Substitutions in a nanobody against peptidyl-prolyl cis-trans isomerase C

The target is peptidyl-prolyl cis-trans isomerase C: MALAQARHILVSSEEQCIALKNEIEAGTDFGSAAKQHSSCPSGAQGGDLGEFGPGMMVPAFDKVVFSAPVGEVQGPVKTQFGYHLLEVTKRND

The starting nanobody, numbered sequentially along its chain: QLQLVESGGGLVQAGGSMRLSCAASRNIRYMIMGWHRQAPGKQRELVAKILYDTTDYADSVKGRFTISRDNTKNTVYLQMNSLKVEDTAVYYCAARTLVGTRDYWGQGTQVTVSS

Structure prediction before any mutation:
Amino acid sequence: MALAQARHILVSSEEQCIALKNEIEAGTDFGSAAKQHSSCPSGAQGGDLGEFGPGMMVPAFDKVVFSAPVGEVQGPVKTQFGYHLLEVTKRND
Amino acid sequence: QLQLVESGGGLVQAGGSMRLSCAASRNIRYMIMGWHRQAPGKQRELVAKILYDTTDYADSVKGRFTISRDNTKNTVYLQMNSLKVEDTAVYYCAARTLVGTRDYWGQGTQVTVSS
Repeated sequence: MALAQARHILVSSEEQCIALKNEIEAGTDFGSAAKQHSSCPSGAQGGDLGEFGPGMMVPAFDKVVFSAPVGEVQGPVKTQFGYHLLEVTKRND
Repeated sequence: QLQLVESGGGLVQAGGSMRLSCAASRNIRYMIMGWHRQAPGKQRELVAKILYDTTDYADSVKGRFTISRDNTKNTVYLQMNSLKVEDTAVYYCAARTLVGTRDYWGQGTQVTVSS
């Protein structure tokens, strides 16, 4: 059974999401950015979503988590919640 | 998948207490966990929910019911005190991820409060 661990940042606009991605790629800590900017309750936990399997998240999120390279920030990913940056922190596939 | 198994239900006299348990097959630390109930002929209603250390309760149970969890045992509890006949229902454990819309449900456990 495939399992992944990931963290994410949820923001309301694509432009904000892109700008934040650029800041993180330039050296801003992802967890700190999540605490400061994410509108998801997980933001207080550095965006940590813990461990989950396929189908437990919404499809657009799930698709990225189970295909993206571990440790790379992905996004913007559009969901019904808004725009996400996400990073797979561990995957056993 | 996530499996949820409730236990602890049964028959209790009005004014009594009962604790329900919900054992999860996976780590629940990062999930919204909750208890719902469905009385005969009624719609299922939220009773209590917990995310991290934040809890929320239906008005009808505030001060009488307490939701808690033990993340090391992947278990959620509902402590029910001062039970009333109106609390009679099948109680269901529910879980949802923070970036998900699918609720996972247990089979339910019957709680019957006799007068």

All structures and effects on binding here are computational predictions, not measurements.

Problem: Does the G100Y mutant bind the target more tightly than the starting design does?

Solution: No, it is predicted to bind less tightly, so the start remains the incumbent. The binder's Gly100, in CDR3, only grazes target Met56, Met57, Val58 and Phe81. With tyrosine there, the binder cannot be placed reliably, which suggests too little room for a ring.

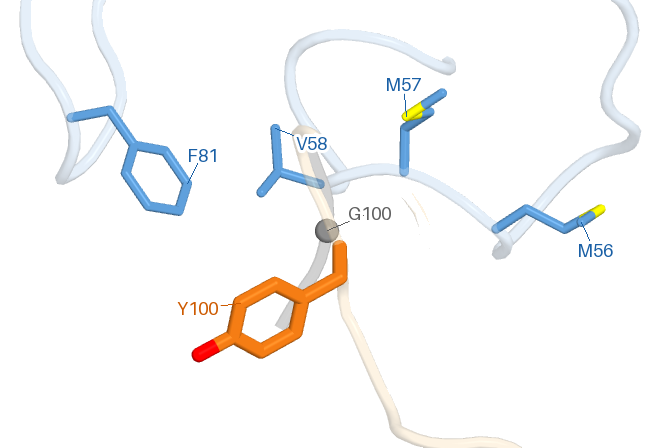
G100Y near target Met56, Met57, Val58 and Phe81, with the old side chain gray, the new one orange and target residues blue. Only one of the repeated predictions is pictured each time, with dashes for its possible hydrogen bonds; only those that persist from model to model count as bonds in the text.

Problem: Does Y30K+L51W gain or lose affinity for the target?

Solution: It loses predicted affinity and is dropped. Binder Tyr30, in CDR1, hydrogen-bonds to target Asp48 and lies against it, Leu49 and Gly50, while binder Leu51, in CDR2, rests on target Pro41. The mutant has no dependable binding position, and neither substitution can be blamed individually.

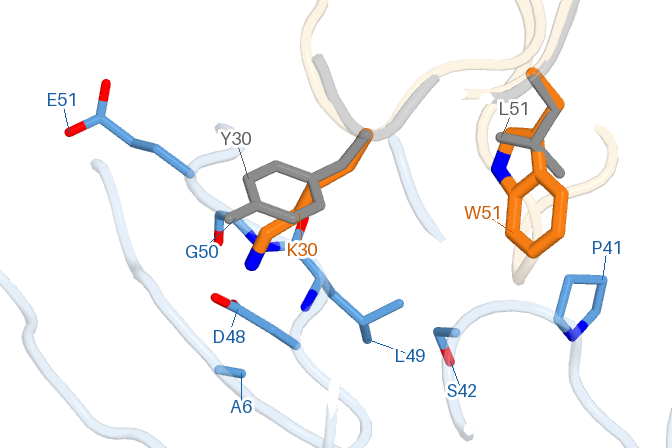
Y30K+L51W overlaid on the incumbent's pose, near target Pro41, Asp48, Leu49 and Gly50.

Problem: How does M31L rate as a modification to binding?

Solution: Neutral, by prediction, and the incumbent stays. Binder Met31, in CDR1, just brushes target Met56, and leucine makes no consistent contact, so there is probably little to lose.

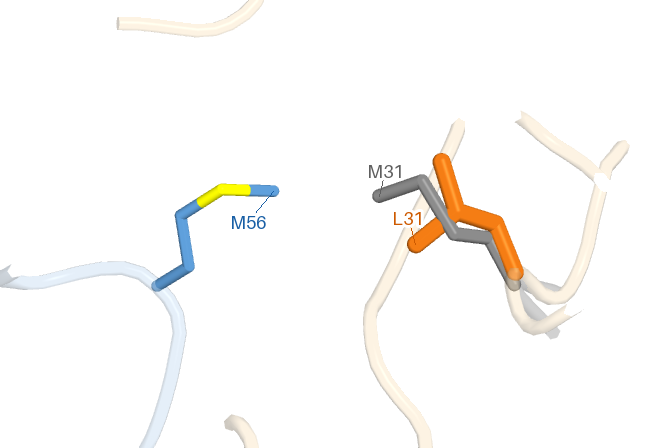
M31L beside target Met56.

Problem: Suppose L98F is introduced into the binder. What happens to its binding?

Solution: It is expected to weaken, so Leu98 stays. This CDR3 leucine nestles against target Cys40, Ser42 and Leu49. Phenylalanine is also hydrophobic, but its mutant docks uncertainly, perhaps because a broad, rigid ring fits the spot less well.

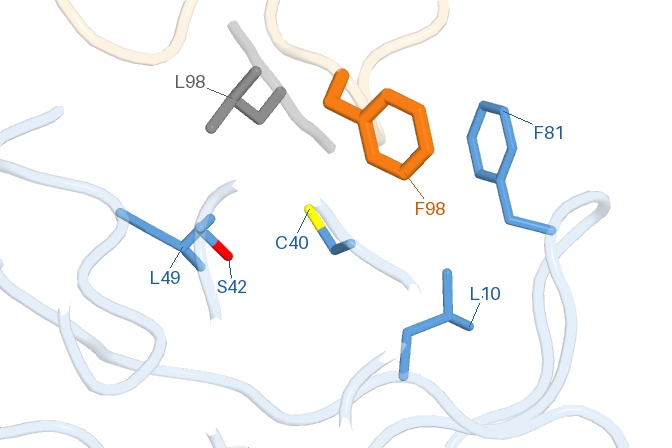
L98F among target Cys40, Ser42, Leu49 and Phe81.

Problem: Is binding preserved, improved or reduced following L51P?

Solution: Predicted binding is reduced, and the incumbent stands. Binder Leu51 makes a nonpolar contact with target Pro41, whereas the mutant finds no clear placement. Proline has less reach and restricts the backbone, which may distort CDR2.

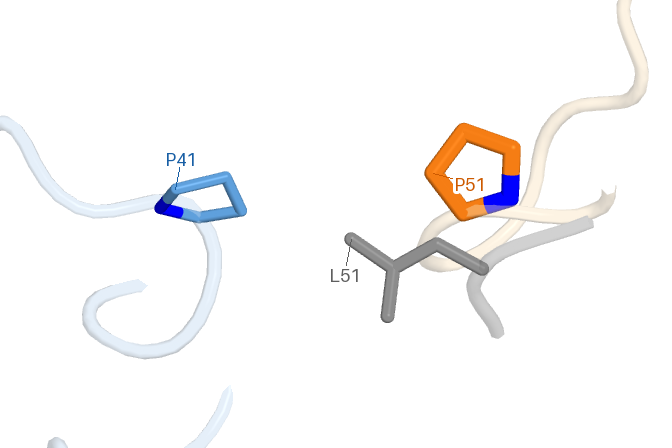
L51P overlaid on the incumbent's pose, beside target Pro41.

Problem: Does the Y52D mutant bind more tightly than the incumbent?

Solution: No, less tightly as modelled, so Tyr52 stays. Its ring, in CDR2, lies against the target's helical residues Pro41 and Gln45. A short, charged aspartate probably cannot cover that surface, though the mutant's position is too uncertain to show this.

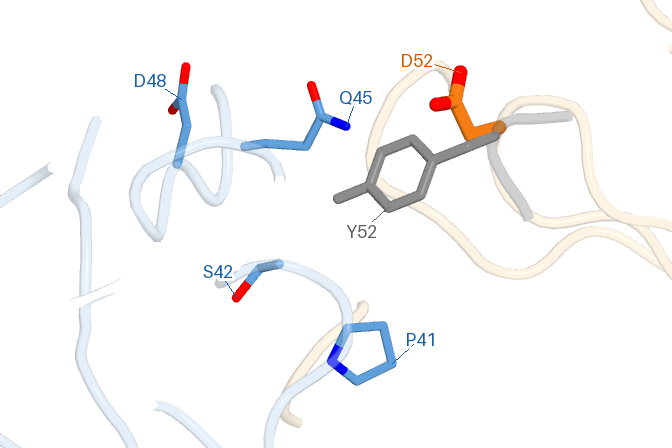
Y52D overlaid on the incumbent's pose, near target Pro41, Ser42 and Gln45.

Problem: Does V99I+T101D gain or lose affinity?

Solution: It gains a great deal of predicted affinity and becomes the incumbent. In CDR3, Val99 sits among target Leu49, Met57, Phe61 and Phe81 and forms a backbone-to-backbone hydrogen bond with target Val58. Ile99 keeps that bond and reaches target His8 and His84, though Met57 drops out of contact here. Binder Thr101 only skims target Val58 and Gln80, whereas Asp101 settles against Val58. Either substitution could account for the gain.

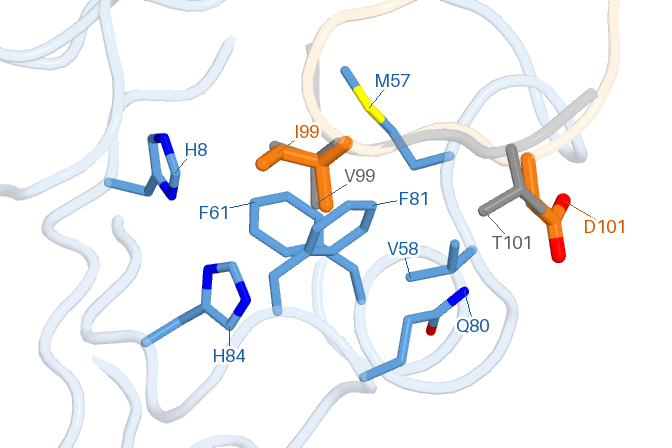
V99I+T101D with target His8, Val58, Phe61, Gln80, Phe81 and His84.

Problem: How does I99Y+G100V rate as a modification to binding?

Solution: Very harmful, by prediction, and it is discarded. Binder Ile99 occupies a largely hydrophobic pocket, with Gly100 lightly touching the target beside it. Enlarging both plausibly crowds the site, and no reliable complex emerges.

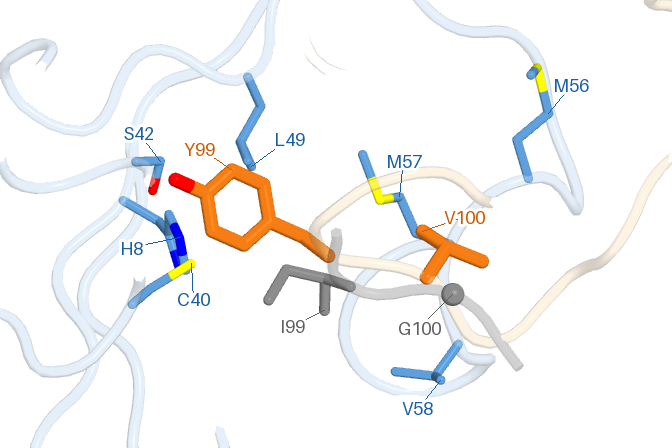
I99Y+G100V overlaid on the incumbent's pose, near target His8, Leu49, Met56, Met57 and Val58.

Problem: Suppose I99H is introduced. What happens to binding?

Solution: It is expected to weaken sharply, so the incumbent stays. Binder Ile99 lies against target Leu49, Phe61 and Phe81, while the histidine mutant has no trustworthy placement. A flat, polar ring probably suits these oily neighbours poorly.

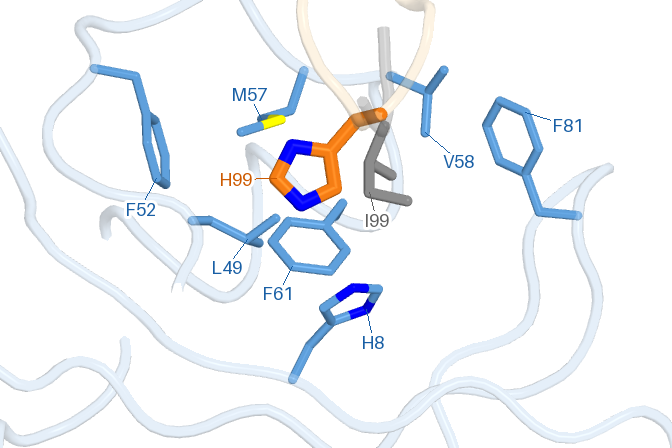
I99H overlaid on the incumbent's pose, among target His8, Leu49, Phe61 and Phe81.

Problem: Is binding preserved, improved or reduced following Y30N?

Solution: Predicted binding is improved, and Y30N joins the incumbent. Binder Tyr30 hydrogen-bonds to target Asp48 and spreads over the loop through Gly50. Asn30 leans only on Leu49 of that loop and hydrogen-bonds to the Asp48 backbone. A compact amide may match the exposed backbone better than a bulky ring does.

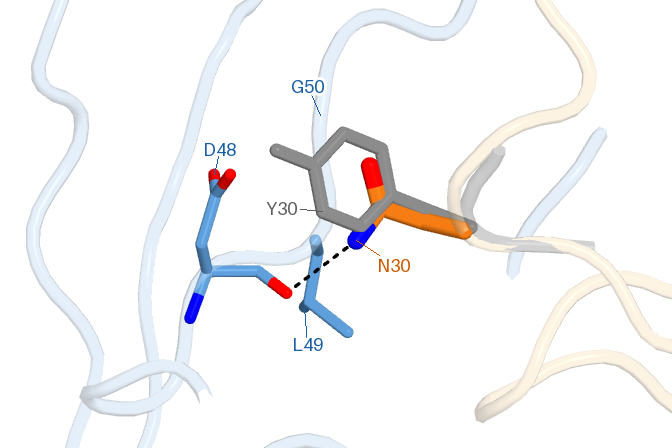
Y30N beside target Asp48, Leu49 and Gly50.

Problem: Does the I99V mutant bind more tightly than the incumbent?

Solution: Yes, more tightly as modelled, so the return to valine is carried forward. Binder Val99 gives up target His8 but keeps the other pocket contacts and the backbone bond, while binder Asp101 gains a hydrogen bond to target Gln80. The smaller side chain may let CDR3 seat better. This also suggests that T101D drives the gain in V99I+T101D.

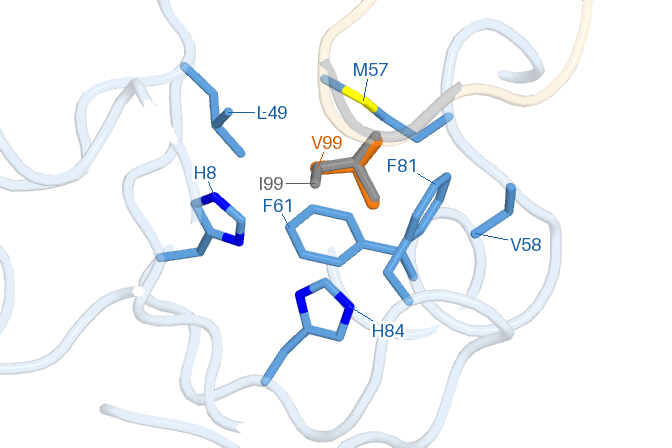
I99V among target His8, Leu49, Met57, Phe61, Phe81 and His84.

Problem: Does L51Y+D101Y gain or lose affinity?

Solution: It loses much predicted affinity and is dropped. The new tyrosines still touch target Pro41 and Val58, respectively, but the bond to target Gln80 disappears. Binder Tyr52 also leaves target Pro41 and Ser42, and binder Leu98 leaves target Leu49. Although binder Asn30 gains contact with target Asp48 and Gly50, the added bulk seems to unsettle neighbouring packing.

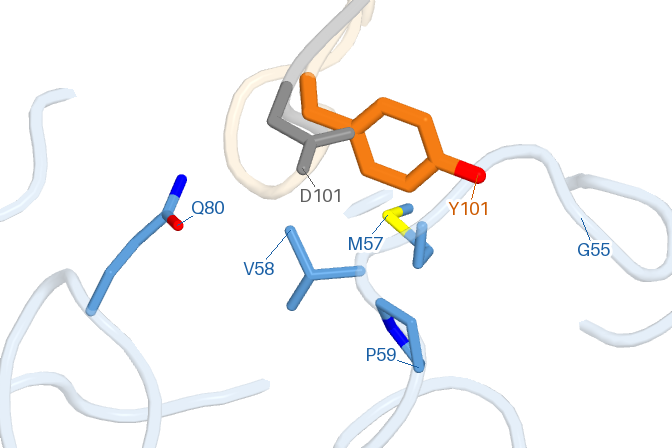
D101Y near target Met57, Val58, Pro59 and Gln80.

Problem: How does T97A+L98W rate as a modification to binding?

Solution: Very harmful, by prediction, and the incumbent stands. In CDR3, Thr97 touches target Met56 and Met57 and hydrogen-bonds to the Met56 backbone; alanine keeps only the Met57 contact. Binder Trp98 stays on target Cys40 but trades Ser42 and Leu49 for Leu10, Pro41 and Phe81. Binder Val99 loses target His84, and binder Asp101 its bond to target Gln80, suggesting a shifted loop.

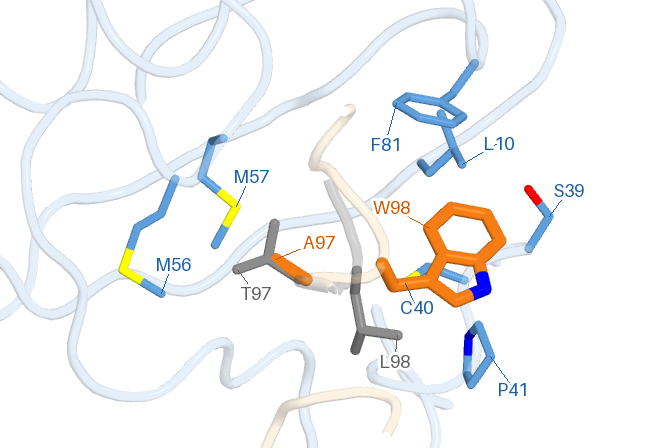
T97A+L98W with target Leu10, Cys40, Pro41, Met56, Met57 and Phe81.

Problem: Suppose Y52D+T97A is introduced. What happens to binding?

Solution: It is expected to weaken greatly, so neither substitution is kept. Binder Tyr52 covers target Pro41, Ser42 and Gln45, whereas aspartate scarcely reaches Gln45. Binder Ala97 again lacks the hydroxyl that bonds to the backbone of target Met56. Binder Met31 now presses on that methionine, apparently without making up for the losses.

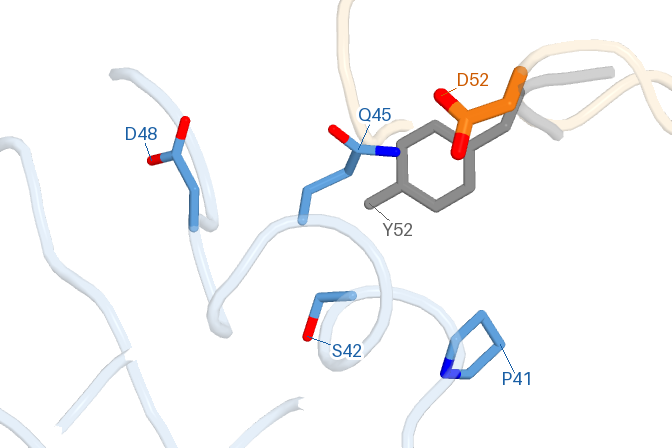
Y52D near target Pro41, Ser42, Gln45 and Asp48.

Problem: Is binding preserved, improved or reduced following V99L?

Solution: Predicted binding is reduced, so Val99 stays. Leucine keeps valine's pocket contacts and adds target His8, but binder Asp101 loses its bond to target Gln80. Isoleucine shows the same pattern, so a larger side chain here may cost a useful bond nearby.

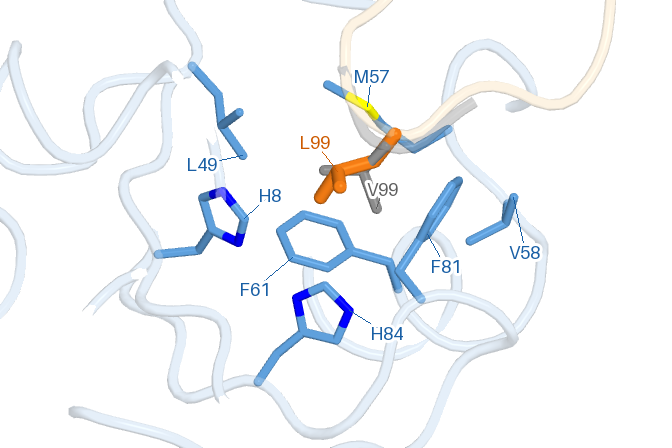
V99L among target His8, Leu49, Met57, Phe61, Phe81 and His84.

Problem: Does the R29N+N30K mutant bind more tightly than the incumbent?

Solution: No, far less tightly as modelled, and it is discarded. In CDR1, Arg29 hydrogen-bonds to target Gln45, and Asn30 to the backbone of target Asp48 and Gly50. The mutant cannot be positioned with confidence. Asparagine may be too short to replace arginine, and lysine may be unable to mimic the amide's bonds.

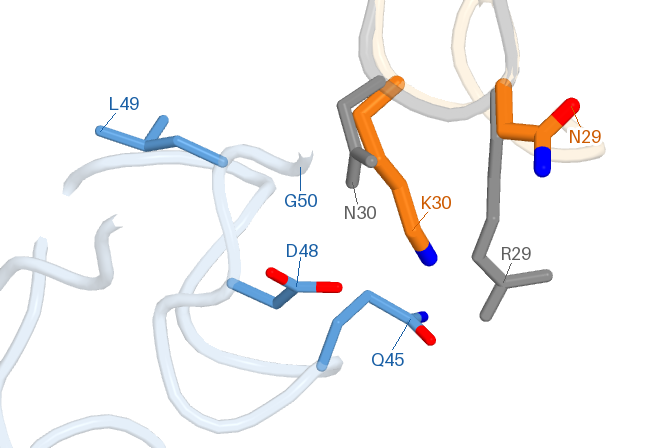
R29N+N30K overlaid on the incumbent's pose, near target Gln45, Asp48, Leu49 and Gly50.

Problem: Does G100Y gain or lose affinity when made in the present incumbent?

Solution: It loses predicted affinity heavily, so Gly100 stays. The glycine still passes close to target Met56, Met57, Val58 and Phe81, and tyrosine again leaves the docking unresolved. The loop may need glycine's small size or its backbone flexibility.

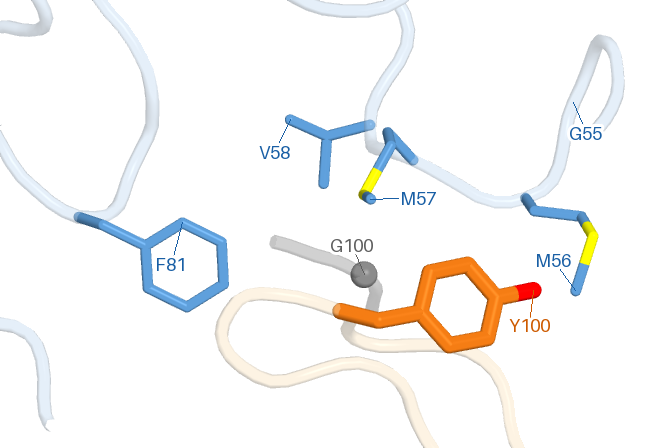
G100Y overlaid on the incumbent's pose, near target Met56, Met57, Val58 and Phe81.

Problem: How does G100W+D101M rate as a modification to binding?

Solution: Very harmful, by prediction, and the incumbent stands. Tryptophan puts a large ring at the binder's Gly100, and methionine is a poor substitute for Asp101 in bonding to target Gln80. Either could explain why no credible binding position appears.

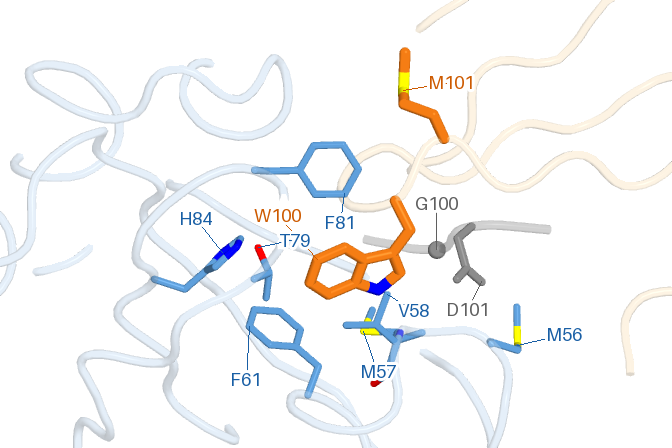
G100W+D101M with target Met56, Met57, Val58, Phe61 and Phe81.

The best design overall carries Y30N+T101D and has a confidently modelled interface, with far better predicted binding than the start: QLQLVESGGGLVQAGGSMRLSCAASRNIRNMIMGWHRQAPGKQRELVAKILYDTTDYADSVKGRFTISRDNTKNTVYLQMNSLKVEDTAVYYCAARTLVGDRDYWGQGTQVTVSS

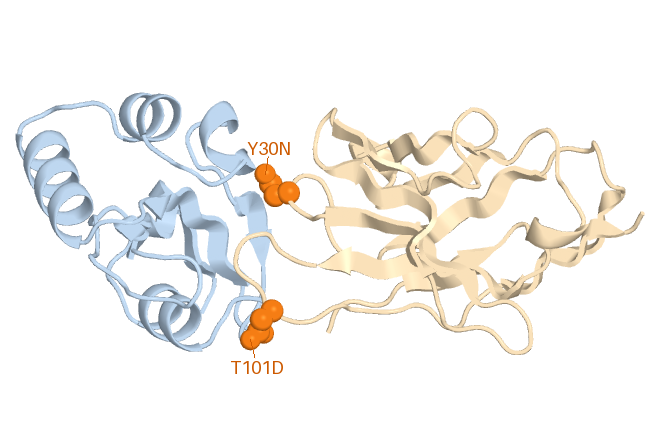
The final complex, with the target pale blue, the binder pale orange and the side chains that differ from the start as orange spheres.

The predictions favor a compact CDR3 seated in the target's hydrophobic pocket. Binder position 99 does best with valine, which lies among target Leu49, Met57, Phe61, Phe81 and His84 and bonds through its backbone to Val58. Isoleucine and leucine touch more of the pocket yet fare worse, and histidine fares far worse. Around it, the favored binder keeps leucine at 98, glycine at 100 and aspartate at 101, the last bonding to target Gln80. Binder Thr97 supplies a hydroxyl to the backbone of target Met56, although its value is never tested alone.

Outside the pocket, the predictions favor a small amide at binder position 30 against the backbone of target Asp48 and Gly50, with binder Arg29 reaching target Gln45. In CDR2 they favor leucine at 51 and a tyrosine ring at 52 over target Pro41. They argue against rings at binder positions 98 to 100, proline at 51 and aspartate at 52.